# Mutating a minibinder against a bacterial phosphoribosyltransferase domain-containing protein

The target was a bacterial phosphoribosyltransferase domain-containing protein.

Target sequence: MLLPVSVTSCGFYHPYWYQGERNPHNDELSRQMMDFKDEDNRNHQRAINRFSELAIDKVGRLVIRGGGGRFVESPFSIAIVPSHTSGRISPALIEVAERVVRTYRRGNVDCCLERTRTVPSAHREGGDRSISGHMSTIRVKGGNLRGRNVLLLDDVKTTGGSLSACFYLLESAGAGVTIPLSLLETATYEE

Starting binder sequence: MYKEFYERKFKENGAPFSDELYEKLEKKFPPPGKMTKEDLKDAYYFLFQDYGVTYKEFKKIYDL

Folding the sequences together gives this model.
């Protein structure tokens, strides 16, 4: 049985509406994430700029456990969690990844993860869907990664099912150190 | 009356519409012609978050 992986993030996502009501915790960063997800929003580019800044700052501080130094000081690839739609990767996430590698020259963007079957959108209601089930809808292109370190990038972690699936696929494909990063992580609230 | 407004606008813009969605819109927001700027912001985030209606579609639905 495969367990959910730990994911780092640049902050918390507080949905605008929560359980049918306005969410009093919703904040500007969370609204910017909605702008980030909506290509038609006039604030879309500003949201890309904002999350690129956060990603660059976070990535520069990542370390490799066991005295391996900063993650960006060794060669690495950025792999992007594919969207729910077969064959599609978010252009906004690609732009964030491109800006990260312009800052940290040891990196390259490698869109090696491909969704092979369209799955239900947005509401990753996969409480019943196992990580192995998610893995059956995604493949790693291009063969063995040969120990290459990978930054595994996604926009919002909710349950982390797709993100964990991608992590295990990259490990099986021969990745070295894989660090999962979501731009935001969905907040949870005390009862 | 505004059910017919919503049905027409959603259909014209290729957005799915249902009795369930209409009931939520009617419960949460005033009639389309009487929405404040804050009502419109709330409606946009509701429609995008739960139904995937983009900002471009939202503007066309509400004649903005």
């Amino acid at each position: 049985m495969l367990l959910p992986v730990s994911v780092t993030s640049c902050g918390f996502y507080h949905p605008y509406w929560y359980q049918g009501e306005r969410n009093p915790h919703n904040d500007e960063l969370s609204r910017q994430m909605m702008d980030f997800k909506d290509e038609d929003n006039r604030n879309h580019q500003r949201a890309i700029n904002r999350f690129s800044e956060l990603a660059i700052d976070k990535v520069g501080r990542l370390v490799i456990r066991g005295g391996g130094g900063r993650f960006v000081e060794s060669p690495f690839s950025i792999a992007i969690v594919p969207s729910h739609t077969s064959g599609r990767i978010s252009p906004a996430l690609i732009e964030v990844a491109e800006r990260v590698v312009r800052t940290y020259r040891r990196g390259n963007v490698d869109c090696c993860l491909e969704r092979t079957r369209t799955v239900p959108s947005a509401h990753r209601e996969g409480g019943d869907r196992s990580i192995s089930g998610h893995m059956s809808t995604i493949r790693v292109k291009g063969g063995n990664l040969r120990g290459r370190n990978v930054l595994l990038l996604d926009d919002v972690k909710t349950t982390g099912g797709s993100l964990s699936a991608c992590f295990y696929l990259l490990e099986s494909a021969g990745a070295g150190v894989t660090i999962p990063l979501s731009l935001l992580e969905t907040a949870t609230y005390e009862e | 009356m505004y059910k017919e407004f919503y049905e027409r606008k959603f259909k014209e813009n290729g957005a799915p519409f249902s009795d369930e969605l209409y009931e939520k819109l009617e419960k949460k927001f005033p009639p389309p012609g009487k929405m404040t700027k804050e009502d419109l912001k709330d409606a946009y985030y509701f429609l995008f978050q739960d139904y995937g209606v983009t900002y471009k579609e939202f503007k066309k639905i509400y004649d903005l």

All structures and outcomes were computed rather than measured, with each effect judged by comparing predicted interfaces.

## 1. F29L and K56Y

After F29L and K56Y, the predicted interface was far less stable than that of the starting binder, which remained the working design. The binder's loop residue F29 had rested against target W17, and K56, in helix 4, against target D40. The mutant could not be placed reliably, so the cost of losing a ring could not be separated from that of losing a positive charge beside an acid.

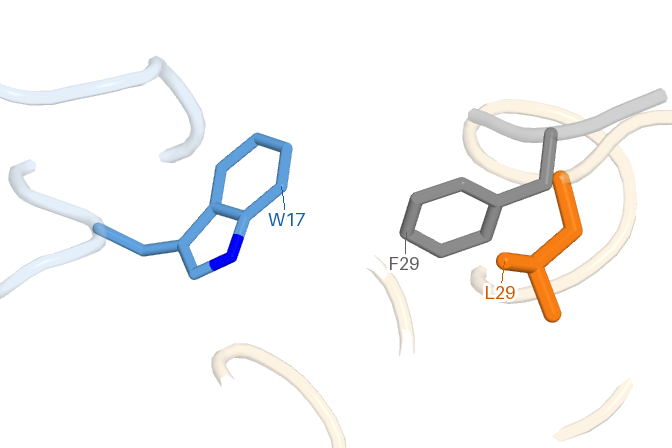
F29L laid onto the earlier pose, with the old side chain gray, the new one orange and target W17 blue. Each close-up shows one of several predicted models, with close polar atoms joined by dashes; the text follows the consensus of the predictions, so the two can differ.

## 2. F29K

Compared with the working design, F29K was predicted to reduce affinity sharply. No dependable binding mode emerged to replace the contact between F29 and target W17. A charged, flexible lysine probably made a poor substitute for a phenyl ring against tryptophan.

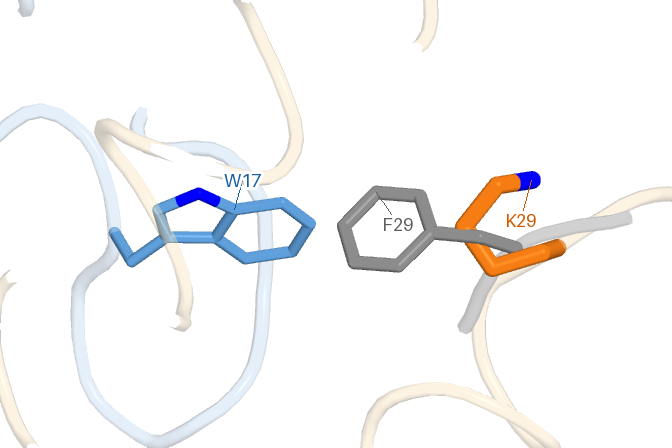
F29K overlaid on the earlier pose, beside target W17.

## 3. F46P

Predicted affinity for F46P was severely compromised. F46 had touched target W17 from binder helix 3, whereas the mutant's position was uncertain. Proline removed the ring and lacks a backbone NH, so it may have disturbed both the contact and the helix.

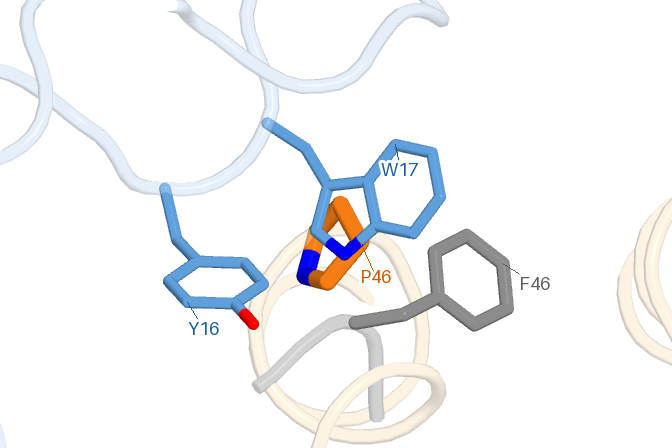
F46P overlaid on the earlier pose, with target Y16 and W17.

## 4. Y45L and F48H

Following Y45L and F48H, the modelled complex was much less stable. In binder helix 3, Y45 had lain against target Y16, R31 and M34, and F48 against target M34, K37 and D38. The new contacts were unresolved. Either the smaller leucine or the more polar histidine could have left M34 poorly covered.

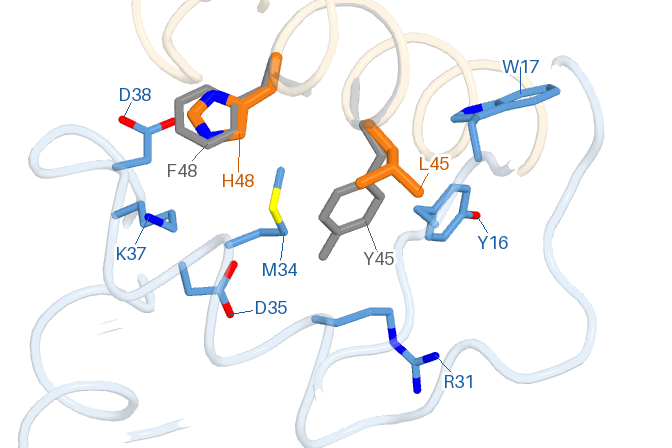
Y45L and F48H on the earlier pose, with target residues including Y16, R31, M34, K37 and D38.

## 5. Y45I

With Y45I included, the binder was expected to fall far short of the working design, and its placement was unreliable. Changing position 45 alone was thus enough for a large loss. Short, branched isoleucine probably could not span target Y16, R31 and M34 as tyrosine had.

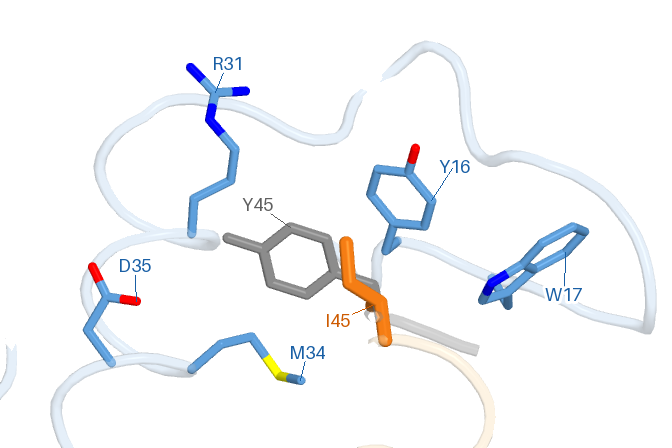
Y45I with target Y16, W17, R31, M34 and D35.

## 6. F46L

The computed interface after F46L was far less stable, leaving no trustworthy picture of leucine against target W17. Leucine is hydrophobic and suits helices, so those properties alone seemed insufficient here. Its forked end may have fitted the tryptophan less well than the flat phenyl ring had.

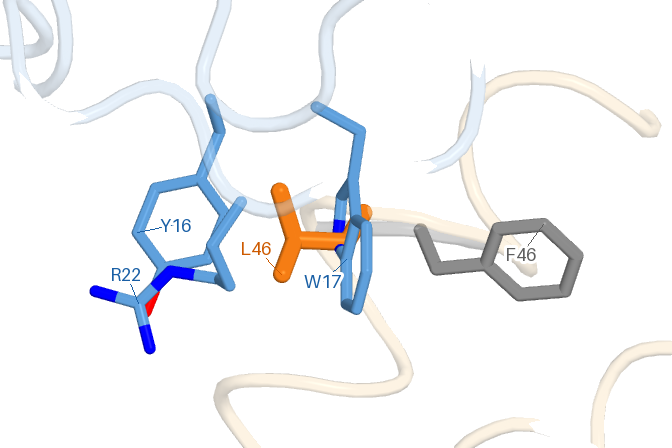
F46L overlaid on the earlier pose, with target Y16, W17 and R22.

## 7. E38K and F48I

Relative to the working design, E38K with F48I was predicted to reduce affinity, though less drastically than the preceding mutants. Binder E38 had formed a salt bridge from helix 3 to target R22, which lysine might repel. Isoleucine also offered less surface than F48 to target M34, K37 and D38. The mutant's geometry was uncertain, and neither mutation could be singled out.

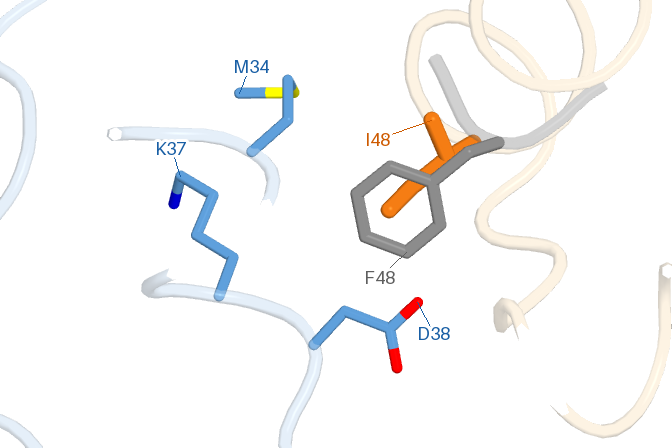
F48I with target M34, K37 and D38.

## 8. K28H and Y44D

For K28H with Y44D, modelled affinity was badly impaired. K28, in binder helix 2, had leaned on target W17 and hydrogen-bonded to the backbone of target G20. Y44, in helix 3, had hydrogen-bonded to target D38. No clear arrangement emerged for the mutant. Histidine may have lacked lysine's reach, or aspartate may have repelled D38.

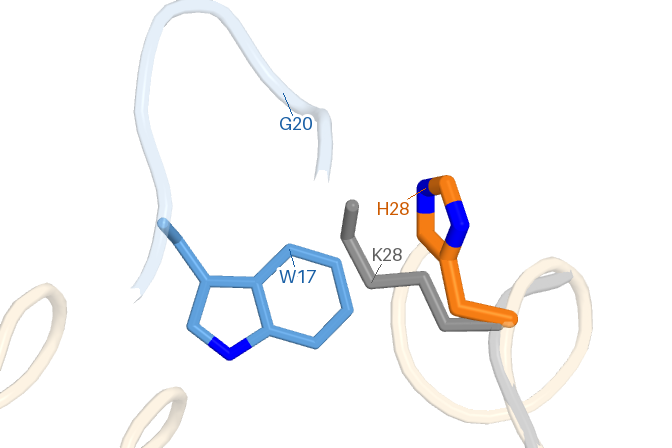
K28H overlaid on the earlier pose, with target W17 and G20.

## 9. F29W and Y45Q

Following F29W and Y45Q, the complex was predicted to be far less stable, and its contacts could not be assigned. Tryptophan might have crowded target W17 where F29 had fitted, while glutamine lacked the ring that Y45 had set against target Y16, R31 and M34. Either could have caused the loss.

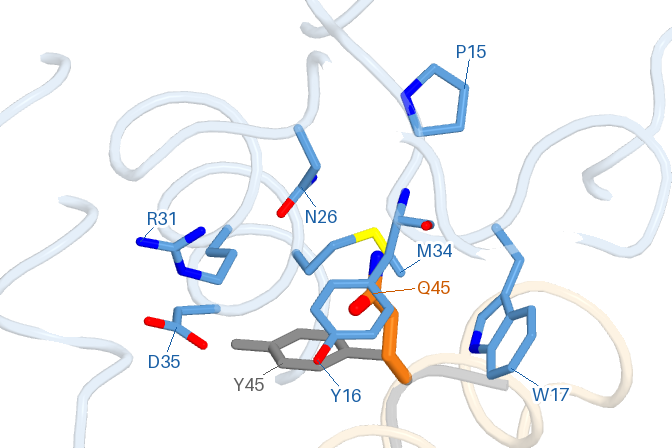
Y45Q on the earlier pose, with target residues including Y16, W17, R31 and M34.

## 10. Y55H

With Y55H in place, the binder was expected to track the working design closely, and the mutation was not kept. Both tyrosine and histidine at this helix 4 position hydrogen-bonded to target D38 through their backbone. A bond that did not use the side chain plausibly explained the tolerance.

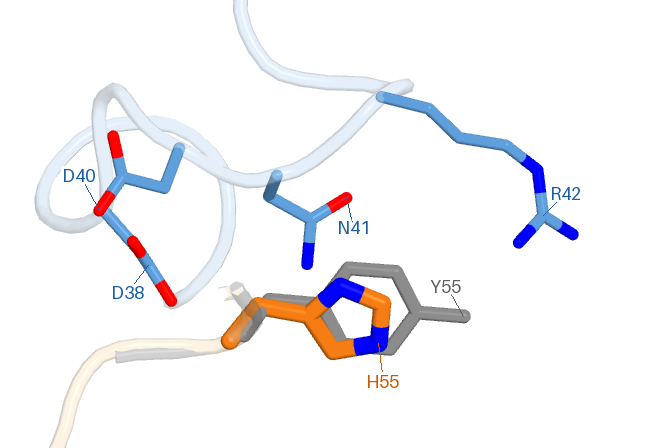
Y55H with target D38, D40, N41 and R42.

## 11. F48E

After F48E, the modelled interface was much less stable. Phenylalanine had covered target M34, K37 and D38, while the mutant had no well-defined placement. Glutamate could in principle pair with K37, but a negative charge beside nonpolar M34 and acidic D38 probably cost more than it offered.

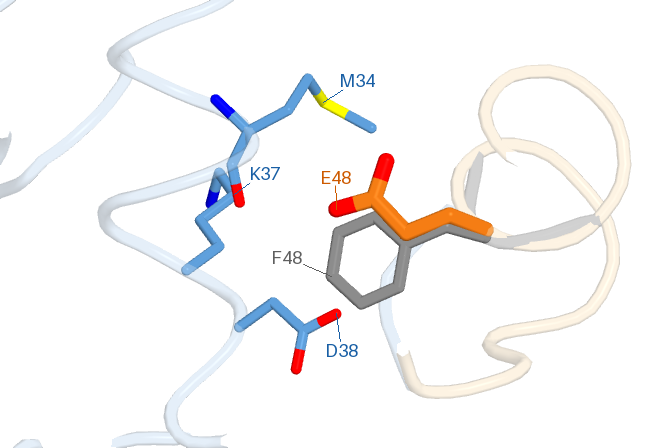
F48E overlaid on the earlier pose, with target M34, K37 and D38.

## 12. Y45K

Against the working design, Y45K was predicted to lower affinity greatly. The lysine's contacts were unresolved, but it brought a positive charge to a site next to target R31. Since uncharged isoleucine had also fared poorly, the likelier shared cause was loss of the tyrosine's broad contact with target Y16, R31 and M34.

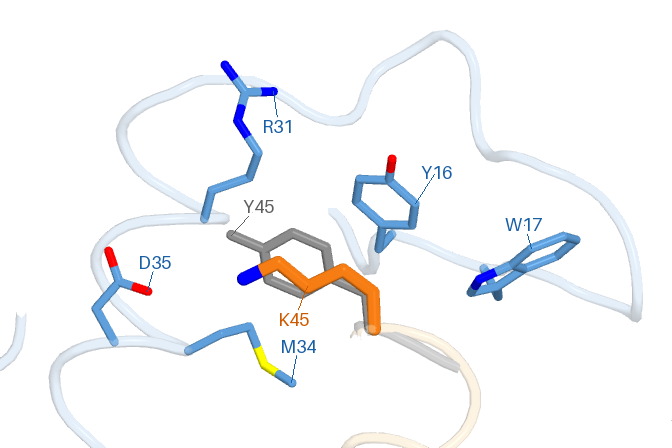
Y45K on the earlier pose, with target Y16, W17, R31, M34 and D35.

## 13. F46M

Predicted affinity for F46M was improved, and this mutant became the working design. Methionine kept the contact with target W17. Elsewhere, binder K28 gained a salt bridge to target E21, while binder E38 lost its bridge to target R22. Unlike leucine or proline, methionine has a long, unbranched chain with a polarizable sulfur, which may have adapted to the tryptophan even better than phenylalanine did.

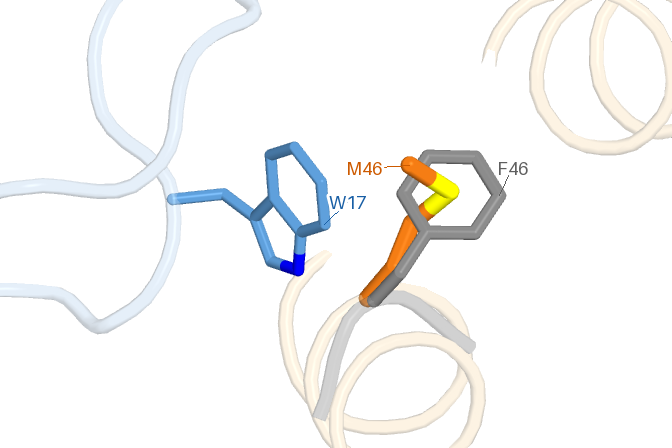
F46M beside target W17.

## 14. Y45A and Q49M

Following Y45A and Q49M, the computed complex was far less stable than the F46M working design, with no reliable geometry. Binder Q49, in helix 3, had touched target W17 and hydrogen-bonded to the backbone of target Y16 and W17, bonds that methionine could hardly replace. Alanine also removed the Y45 ring, so the importance of Q49 itself remained unsettled.

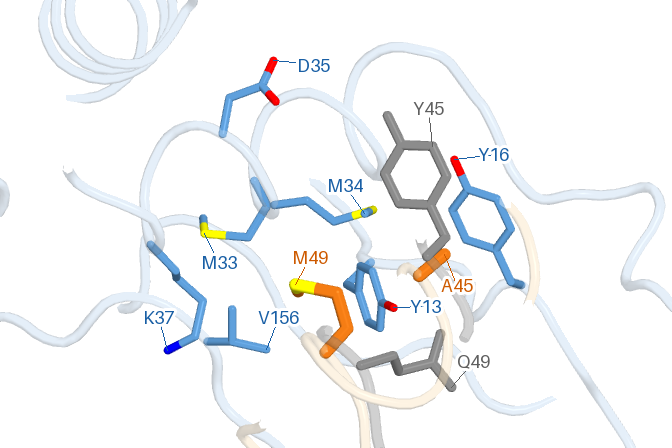
Y45A and Q49M with target residues including Y13, Y16, M34 and K37.

## 15. F48L and Y55V

Carrying F48L and Y55V, the binder was predicted to outbind the working design, and both mutations were kept alongside F46M. L48 still met target M34 and D38, but no longer K37. V55 retained the backbone hydrogen bond to target D38 and exchanged tyrosine's contact with target N41 for contacts with D38 and D40. Binder T54 also settled against target D38. The smaller side chains may have let this target loop sit closer, although neither mutation was tested alone.

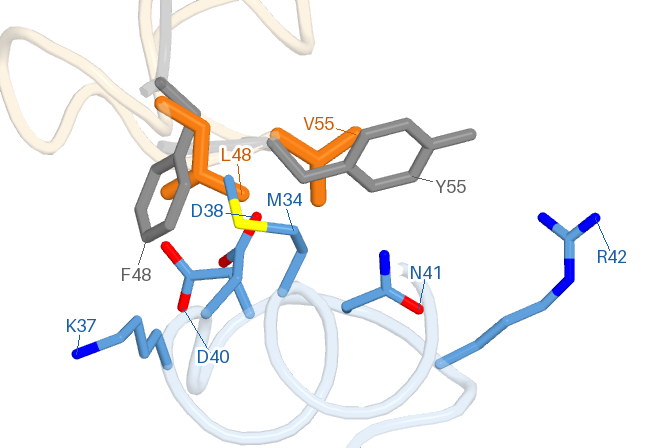
F48L and Y55V with target M34, K37, D38, D40, N41 and R42.

## 16. A15L

The predicted interface after A15L was more stable, and the mutation joined the working design. Neither alanine nor leucine at this binder loop position made a persistent contact with the target, so the contacts did not explain the gain.

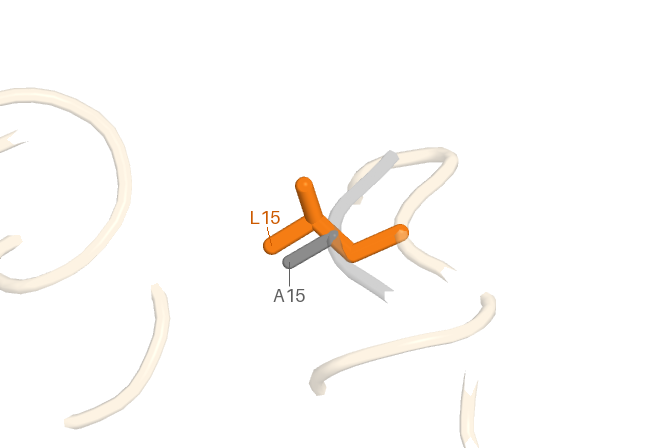
A15L, with no target residue near enough to be drawn.

## What the predictions favored

The best design combined A15L, F46M, F48L and Y55V. Its interface was modelled with confidence and was predicted to be far better than the starting one.

Final binder sequence: MYKEFYERKFKENGLPFSDELYEKLEKKFPPPGKMTKEDLKDAYYMLLQDYGVTVKEFKKIYDL

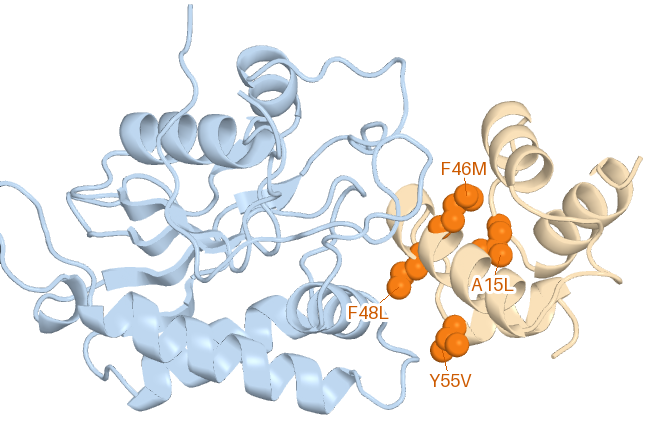
The final complex, with the target pale blue, the binder pale orange and the mutated side chains as orange spheres.

The predictions favored a binder that surrounded target W17, using K28, F29, D42, M46 and Q49. Phenylalanine was the best residue tried at binder position 29, and methionine at 46. Tyrosine was preferred at 45, against target Y16 and M34, and every mutant that replaced it fared far worse.

Polar contacts framed this patch. Binder K28 paired with target E21, and binder Q49 bonded to the target backbone. Binder D42, never mutated, bonded to target Y16 and W17 and paired with target R22, as did binder E38, whose bridge was present again in the final model.

Around target M34, D38 and D40, the favored combination was nonpolar leucine at binder position 48 with compact valine at 55, where the backbone supplied the hydrogen bond. Binder Y44 and T54 added hydrogen bonds to target D38 and D40, respectively.

The predictions argued against lysine at binder position 29, isoleucine or lysine at 45, proline or leucine at 46, and glutamate at 48. Paired mutations also cast doubt on a positive charge facing target R22 and a negative one facing target D38. Overall, they favored closely fitted hydrophobic side chains on target W17 and M34, bordered by complementary charges and hydrogen bonds.